# Mutating a nanobody against an SDR family oxidoreductase

An aspartate in a loop near the end of the target chain stood out in this site, a charged residue among the largely nonpolar side chains of a neighbouring helix and strand. The target was an SDR family NAD(P)-dependent oxidoreductase from Alphaproteobacteria, and the binder was a nanobody of 117 residues. All structures and binding effects described here were computed, not measured in a laboratory.

Target sequence: MRGTHPLHYAALSARVGSISDNQLGGWYAYRASKAALNQLMRTLSIELARANPAACVASLHPGTVDTNLSRPFQANVPEQKLFSASYSASCLWQVLDGLDAQMTGGFFAYDGSPIPF

Starting nanobody: QVQLAESGGGLVQPGGSLRLSCSASGGSRIFHIMGWYRQAPGKQRELVASIRGFVYGTTNYADSVKGRFTISRDNVEKRVYLEMNNLKPEDTAVYYCNAEFAYREYWGQGTQVTVSS

Co-folded model of the target and the binder:
């Protein structure tokens, strides 16, 4: 895995942006905005691979993190799964460290699991 | 490259106990699934126990081992364990560590467990 130094480009998405994984409905604007972000990151990955084949572009779901931005969407989160920002950041760094250029354009959760689009 | 290494196998009398350990080295050591499979001579490899997730990990056990085996993971040391109690001759097999990250699956080389008087 070490022989190149991959460049990582990541954006904070959310599981709610998965069309395939949507069972609950609701949150129209939130779901749509994250689905659009996933598409933008996918498009970037394709174009960037032409210029830099070592690059890895990923959309990342950070879990449900206790911040002002996420508070309107916390109502359906089990109490044990609400993360601190520092815990989520630590997980996301480990995920990024494990991703390589073959995984570019993907959508992953904080635990490294792939999320379907 | 990720490598998984098992330890703790051996020969034990019926009713005895063993603790298997699996450690990961190389690459990313963050895995959304870790588990144990076993394969007895002439039989197909079967799931023994798995743990999915980090914070609120969900465990799954084969019916034949429920109540006797316990899977656990150490997220700091990046290890997974299988505590095997009340061992029976039918538990004799090669036990394999398994882990998943993103779209990739990893296997250890196996450790022999033999339950015989």
């Amino acid at each position: 895995m070490r022989g190149t130094h991959p460049l990582h480009y990541a954006a904070l998405s959310a599981r709610v942006g998965s069309i395939s994984d949507n069972q609950l409905g609701g949150w129209y604007a939130y779901r749509a905005s994250k689905a659009a972000l996933n598409q933008l990151m996918r498009t970037l990955s394709i174009e960037l691979a032409r210029a830099n084949p070592a690059a890895c572009v990923a959309s990342l779901h950070p879990g449900t993190v206790d911040t002002n931005l996420s508070r309107p969407f916390q109502a359906n989160v089990p109490e044990q799964k609400l993360f601190s920002a520092s815990y989520s950041a630590s997980c996301l760094w480990q995920v990024l460290d494990g991703l390589d250029a073959q995984m570019t354009g993907g959508f992953f959760a904080y635990d490294g699991s792939p999320i379907p689009f | 490259q990720v490598q998984l290494a098992e330890s703790g196998g051996g020969l034990v009398q019926p009713g005895g106990s063993l603790r298997l350990s699996c450690s990961a080295s190389g690459g990313s050591r963050i895995f959304h699934i870790m588990g144990w499979y076993r394969q007895a001579p002439g039989k197909q490899r079967e799931l023994v126990a798995s743990i999915r997730g980090f914070v609120y990990g969900t465990t799954n056990y084969a019916d034949s081992v429920k109540g006797r085996f316990t899977i656990s993971r150490d997220n700091v040391e990046k290890r997974v364990y299988l505590e095997m109690n009340n061992l029976k001759p039918e538990d004799t097999a090669v036990y394999y560590c398994n882990a998943e990250f993103a779209y990739r699956e990893y296997w250890g080389q196996g450790t022999q467990v033999t339950v015989s008087s």

Numbering ran sequentially along each chain rather than by an antibody scheme. Initially, the binder's I30 and H32 (CDR1) and F54 (CDR2) surrounded that aspartate, D111, while CDR3 residues 101 to 104 covered the adjoining surface. Each round mutated the parent, meaning the best design so far.

## Round 1: F to L at position 54

Binding-wise, the variant with F to L at position 54 was predicted to be improved. This CDR2 residue kept its contact with target D111 and now also reached Y110, suggesting that flexible leucine fitted the loop better than a rigid ring. The variant became the parent.

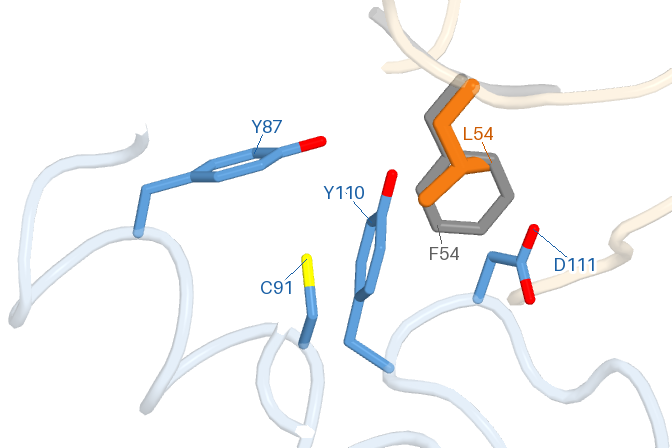
F to L at position 54, with the old side chain gray, the new one orange and target Y87, C91, Y110 and D111 blue. In every panel, a dashed line is a polar contact in that particular model; the discussion ignores those that don't recur across predictions.

## Round 2: I to K at position 30

Given I to K at position 30, predicted binding dropped. Isoleucine had rested against target C91, Q94, V95 and D111, whereas lysine formed a hydrogen bond to Q94 and a salt bridge with D97. The nanobody shifted, and its H32 lost a backbone hydrogen bond with target D111. The new polar contacts apparently did not compensate, and I30 was retained.

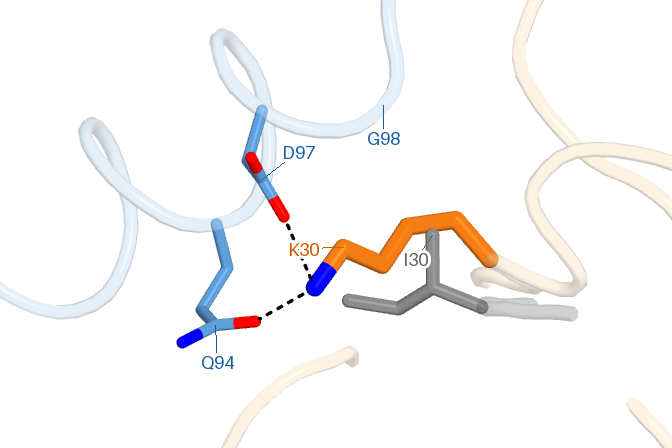
I to K at position 30 near target Q94, D97 and G98, with the old binder superimposed on the new pose.

## Round 3: Y to N at position 56 and A to L at position 102

Together, Y to N at position 56 and A to L at position 102 appeared detrimental to modelled binding. Tyrosine had hydrogen-bonded to the backbone of target Q80 and K81, but the shorter asparagine only grazed K81. Leucine added contacts with target G98 and L99, while binder H32 lost its backbone bond. Neither mutation was kept.

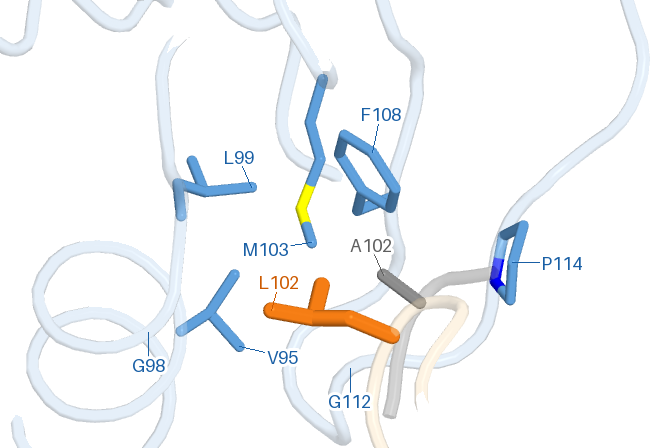
A to L at position 102 among target G98, L99, M103, F108 and G112.

## Round 4: R to Q at position 104

For R to Q at position 104, the computed verdict was unfavorable. Arginine had made a salt bridge with target D100 and a hydrogen bond to Q102. Shorter, uncharged glutamine preserved only the packing against target M103, which probably explained the decline. R104 stayed.

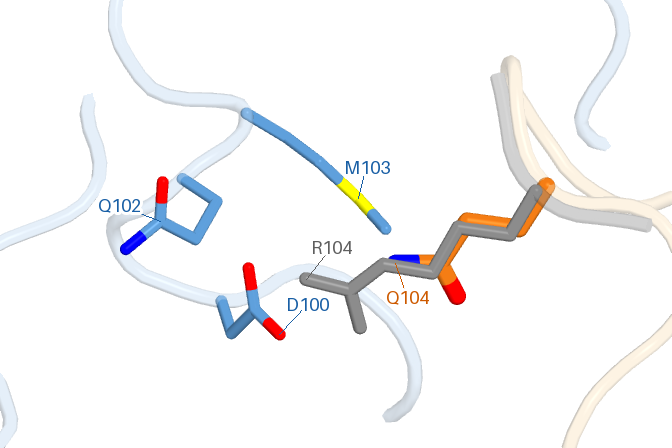
R to Q at position 104 beside target D100, Q102 and M103.

## Round 5: V to K at position 55

Predicted binding after V to K at position 55 improved. Valine had touched target F83 and Y87, lysine touched only Y87, and binder Y56 lost its packing against target K81. These contacts did not explain the gain, although a charged side chain may have suited a partly exposed position. K55 was carried forward.

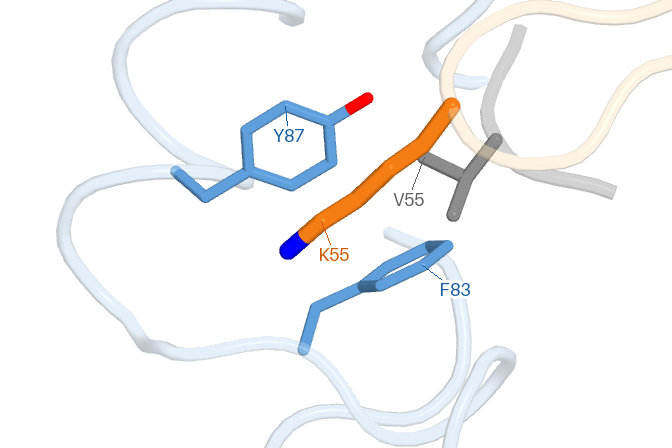
V to K at position 55 beside target F83 and Y87.

## Round 6: F to L at position 101 and A to L at position 102

Owing to F to L at position 101 and A to L at position 102, the modelled complex weakened greatly. In the parent, F101 had covered target V95, G98, L99, M103 and G112, with A102 tucked against M103 and F108. The variant could not be placed reliably, leaving its contacts unknown, and it was discarded.

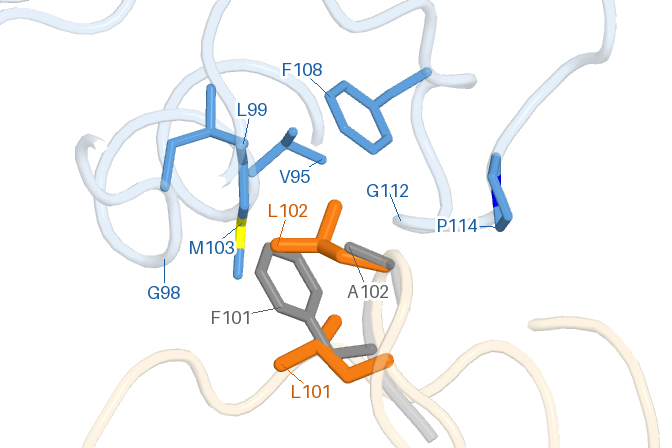
F to L at position 101 and A to L at position 102, with target V95, L99, M103 and F108.

## Round 7: F to V at position 101 and R to N at position 104

The variant with F to V at position 101 and R to N at position 104 was severely impaired in predicted binding. No dependable arrangement emerged. The shorter side chains presumably could neither cover the patch around target L99 nor pair with target D100, but their effects were inseparable. The parent stood.

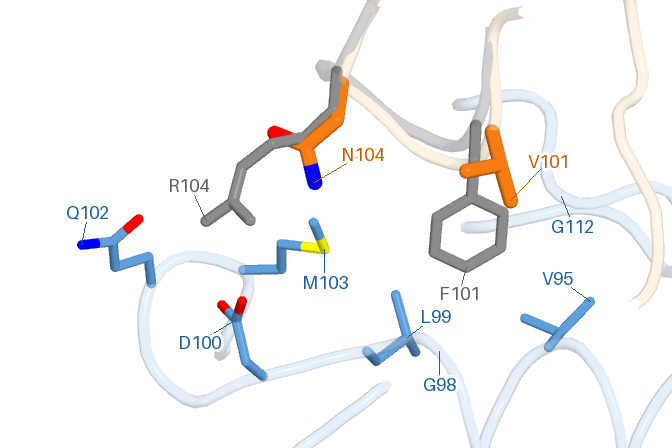
F to V at position 101 and R to N at position 104, overlaid on the parent's pose near target V95, L99, D100 and Q102.

## Round 8: R to P at position 29 and L to I at position 54

With R to P at position 29 and L to I at position 54, expected binding fell. Binder R29 had no stable partner, and proline merely brushed target Q94 and G98. Isoleucine, which branches nearer the backbone than leucine, kept target D111 but lost Y110. Either that loss or a stiffer CDR1 could have been responsible, and both mutations were dropped.

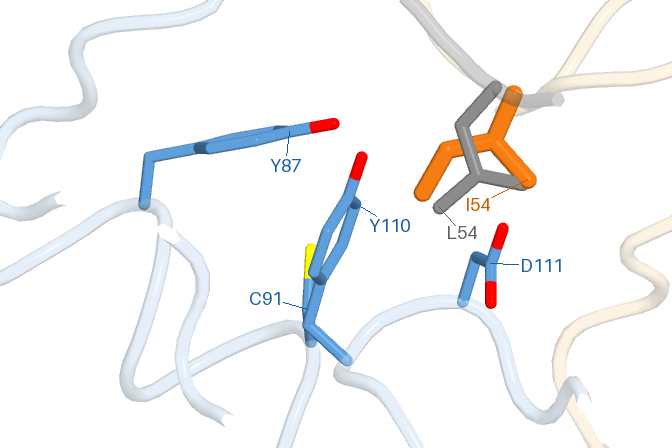
L to I at position 54 near target Y87, C91, Y110 and D111.

## Round 9: A to Y at position 102 and R to I at position 104

In the prediction, A to Y at position 102 with R to I at position 104 appeared highly detrimental. The model found no trustworthy placement. Tyrosine may have crowded the spot where alanine's backbone bonded to target G112, and isoleucine could not replace arginine's salt bridge. The pair was set aside.

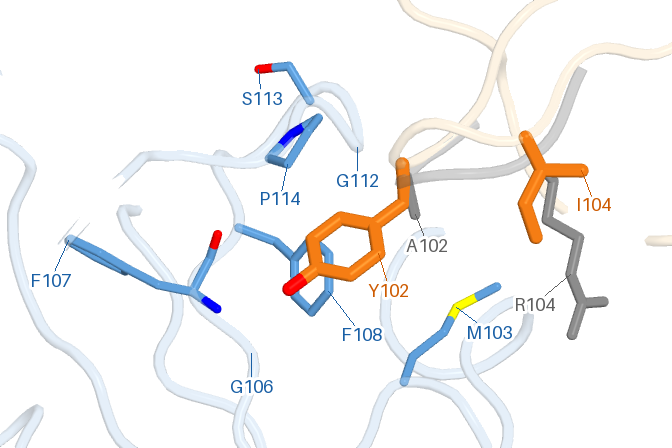
A to Y at position 102 and R to I at position 104, overlaid on the parent's pose near target M103, F108 and G112.

## Round 10: K to R at position 55 and Y to F at position 56

For K to R at position 55 with Y to F at position 56, the predicted verdict was neutral. Arginine lay against target Y87 and phenylalanine against Q80, like their predecessors, while binder H32 gained a hydrogen bond to the backbone of target S113. Conserving the charge and the ring seemed sufficient, and the parent was unchanged.

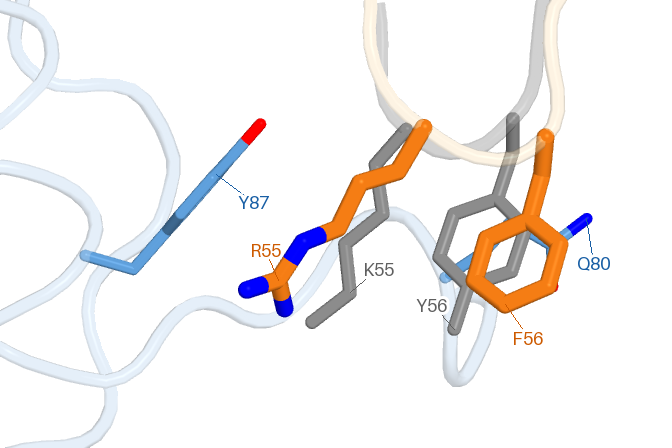
K to R at position 55 and Y to F at position 56 beside target Q80 and Y87.

## Round 11: F to L at position 101

Computed binding after F to L at position 101 deteriorated. Leucine still met target G98 and G112 but no longer reached V95, L99 or M103, suggesting that the broad ring was needed to span this nonpolar patch. A new hydrogen bond from binder S28 to the backbone of target Q94 seemingly fell short of compensating. F101 was kept.

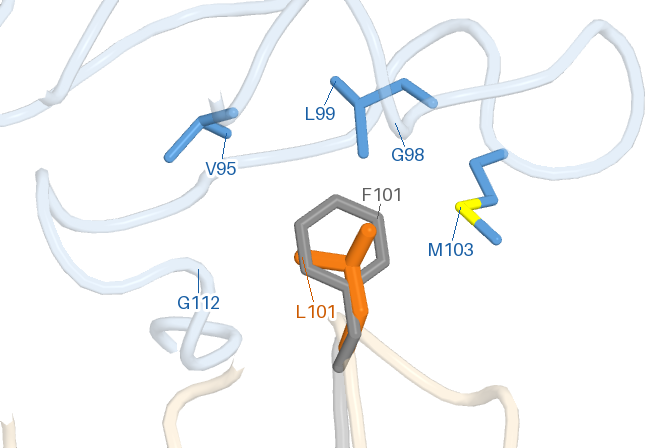
F to L at position 101 against target V95, G98, L99, M103 and G112.

## Round 12: R to S at position 29 and F to S at position 31

Following R to S at position 29 and F to S at position 31, the predicted complex weakened. S29 hydrogen-bonded to the backbone of target Q94, while S31 lacked phenylalanine's faint contact with D111. The nanobody moved, separating its I30 from target C91 and D111 and breaking the backbone bond of its H32. Neither serine was adopted.

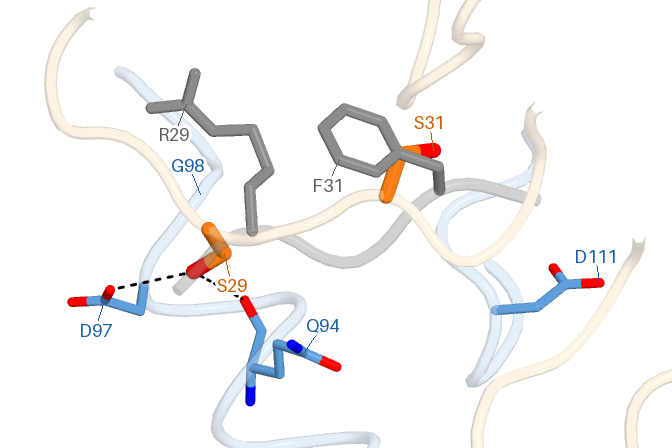
R to S at position 29 and F to S at position 31 near target Q94, D97, G98 and D111.

## Round 13: K to F at position 55

In terms of modelled binding, the variant with K to F at position 55 was impaired. Both side chains leaned on target Y87, so the contacts offered no explanation. As with valine, a nonpolar residue seemed less suitable here, and lysine remained.

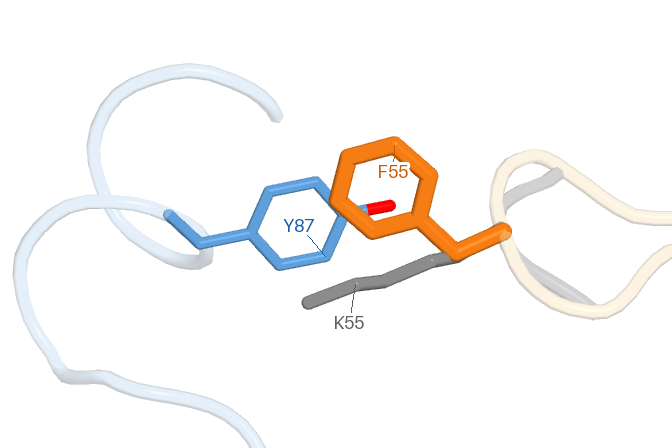
K to F at position 55 beside target Y87.

## Round 14: L to Y at position 54

Given L to Y at position 54, predicted binding declined. Tyrosine met target C91 instead of Y110 and D111. Like the original phenylalanine, it may have been too bulky to settle against that loop, and leucine was retained.

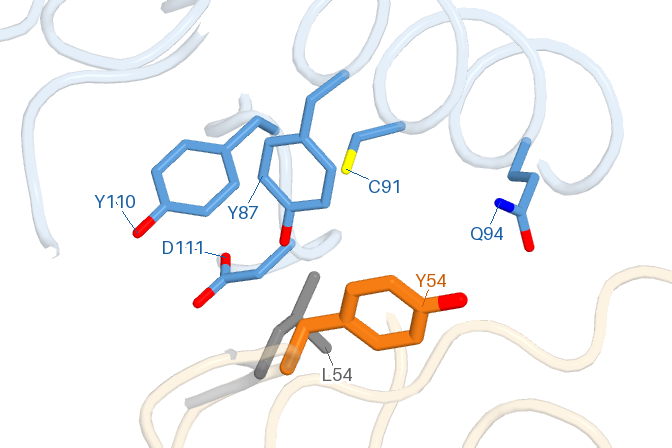
L to Y at position 54 near target C91, Y110 and D111.

## Round 15: H to Y at position 32 and K to I at position 55

The combination of H to Y at position 32 and K to I at position 55 appeared harmful to computed binding. Tyrosine added target P114 to histidine's contacts with D111, G112 and S113, but lacked the backbone bond to D111. Isoleucine touched target F83 as well as Y87, at the cost of the positive charge. The variant was not carried forward.

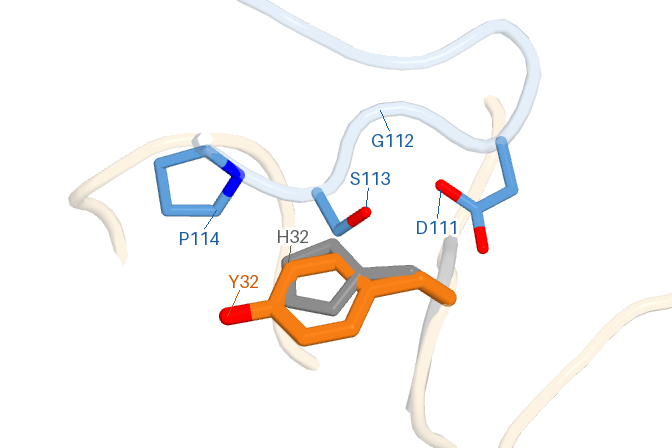
H to Y at position 32 along target D111, G112, S113 and P114.

## Round 16: H to Y at position 32 and E to K at position 100

For H to Y at position 32 with E to K at position 100, the predicted verdict was favorable. This time tyrosine reached target P114 while preserving the backbone bond to D111, and binder Y103 gained contact with target M103. Neither residue at binder position 100 touched the target consistently, though the charge reversal may have suited a site bearing aspartates. Neither mutation was tested alone, so neither could be credited separately. Both entered the parent.

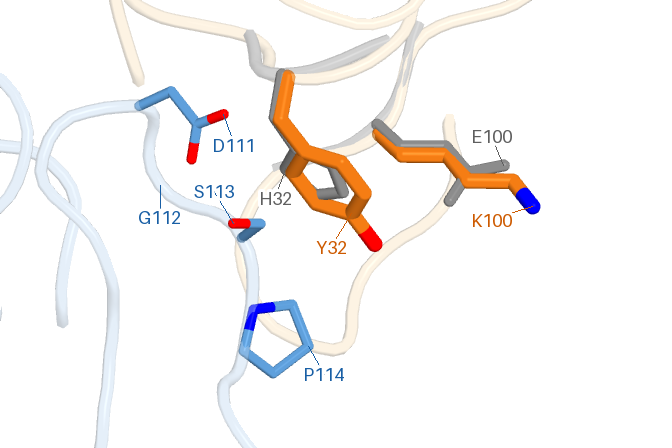
H to Y at position 32 and E to K at position 100, with target D111, G112, S113 and P114.

## Round 17: F to A at position 101

Owing to F to A at position 101, the modelled complex weakened sharply. Alanine held none of the ring's contacts, and the nanobody shifted, its I30 and Y32 no longer resting on target D111. The loss was greater than with leucine, consistent with a need for a large nonpolar surface. The parent kept F101.

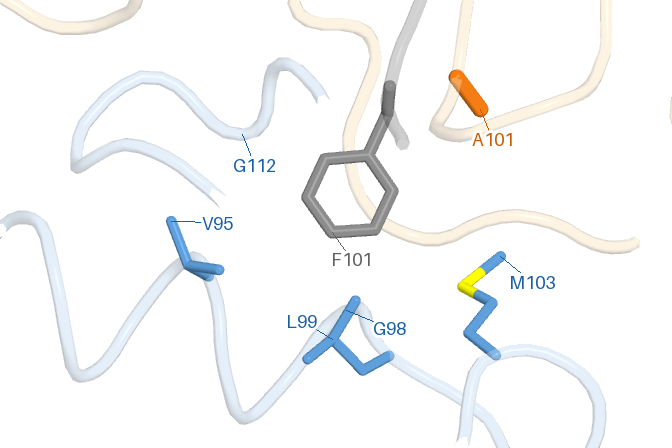
F to A at position 101 near target V95, G98, L99, M103 and G112.

## Round 18: Y to D at position 103 and R to H at position 104

After Y to D at position 103 and R to H at position 104, predicted binding deteriorated greatly. No reliable complex was obtained. Aspartate replaced a ring that had lain against target M103, F108 and P114, and mostly neutral histidine was unlikely to sustain the salt bridge with target D100. Both mutations were rejected.

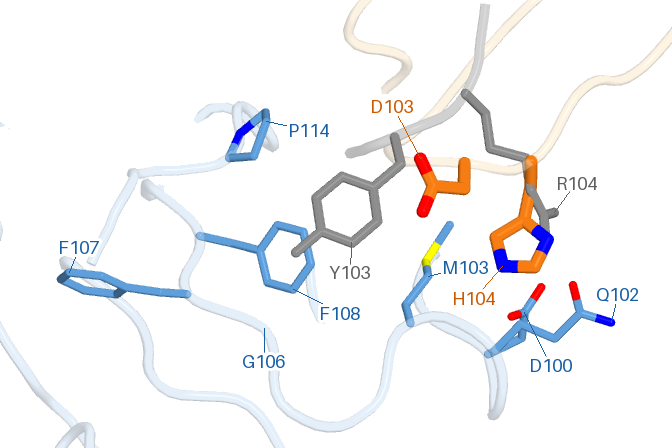
Y to D at position 103 and R to H at position 104 near target D100, M103, F108 and P114.

## The accumulated mutations

The best design came from round 16 and was predicted to bind far better than the start. It carried H to Y at position 32, F to L at position 54, V to K at position 55 and E to K at position 100.

Final nanobody: QVQLAESGGGLVQPGGSLRLSCSASGGSRIFYIMGWYRQAPGKQRELVASIRGLKYGTTNYADSVKGRFTISRDNVEKRVYLEMNNLKPEDTAVYYCNAKFAYREYWGQGTQVTVSS

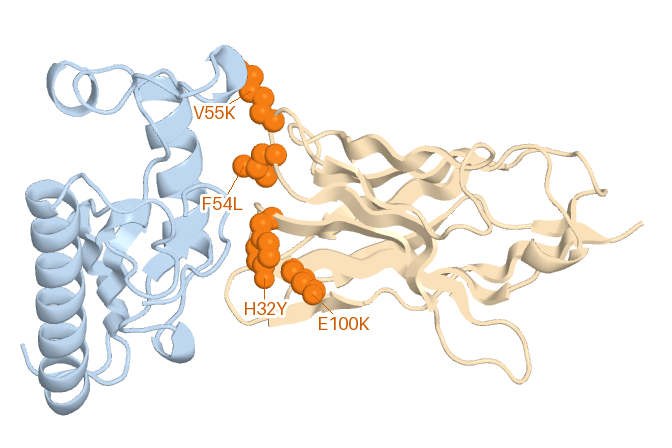
The final complex, with the target pale blue, the binder pale orange and side chains differing from the start as orange spheres.

## What the target asked of a binder

The predictions favored an interface anchored by CDR3. Binder F101 supplied a broad ring for the patch around target V95, L99 and M103, and R104 a long, positive side chain for target D100. Between them, a small A102 with its backbone bonded to target G112 and an aromatic Y103 seemed preferable, although these were changed only in paired mutations.

Around target D111, the predictions favored nonpolar isoleucine at binder position 30, leucine at 54, and a ring at 32 with its backbone hydrogen bond intact. Position 55 did best with a positive residue, despite having no steady contact in the final model, and position 56 appeared to accept either tyrosine or phenylalanine. Y32 and K100 were supported only as a pair.

The models disfavored shrinking F101, removing the charge of R104, and placing aromatic residues at 54 or nonpolar ones at 55. New polar contacts were a poor exchange when they came with a shift that loosened the hold of CDR1 on target D111.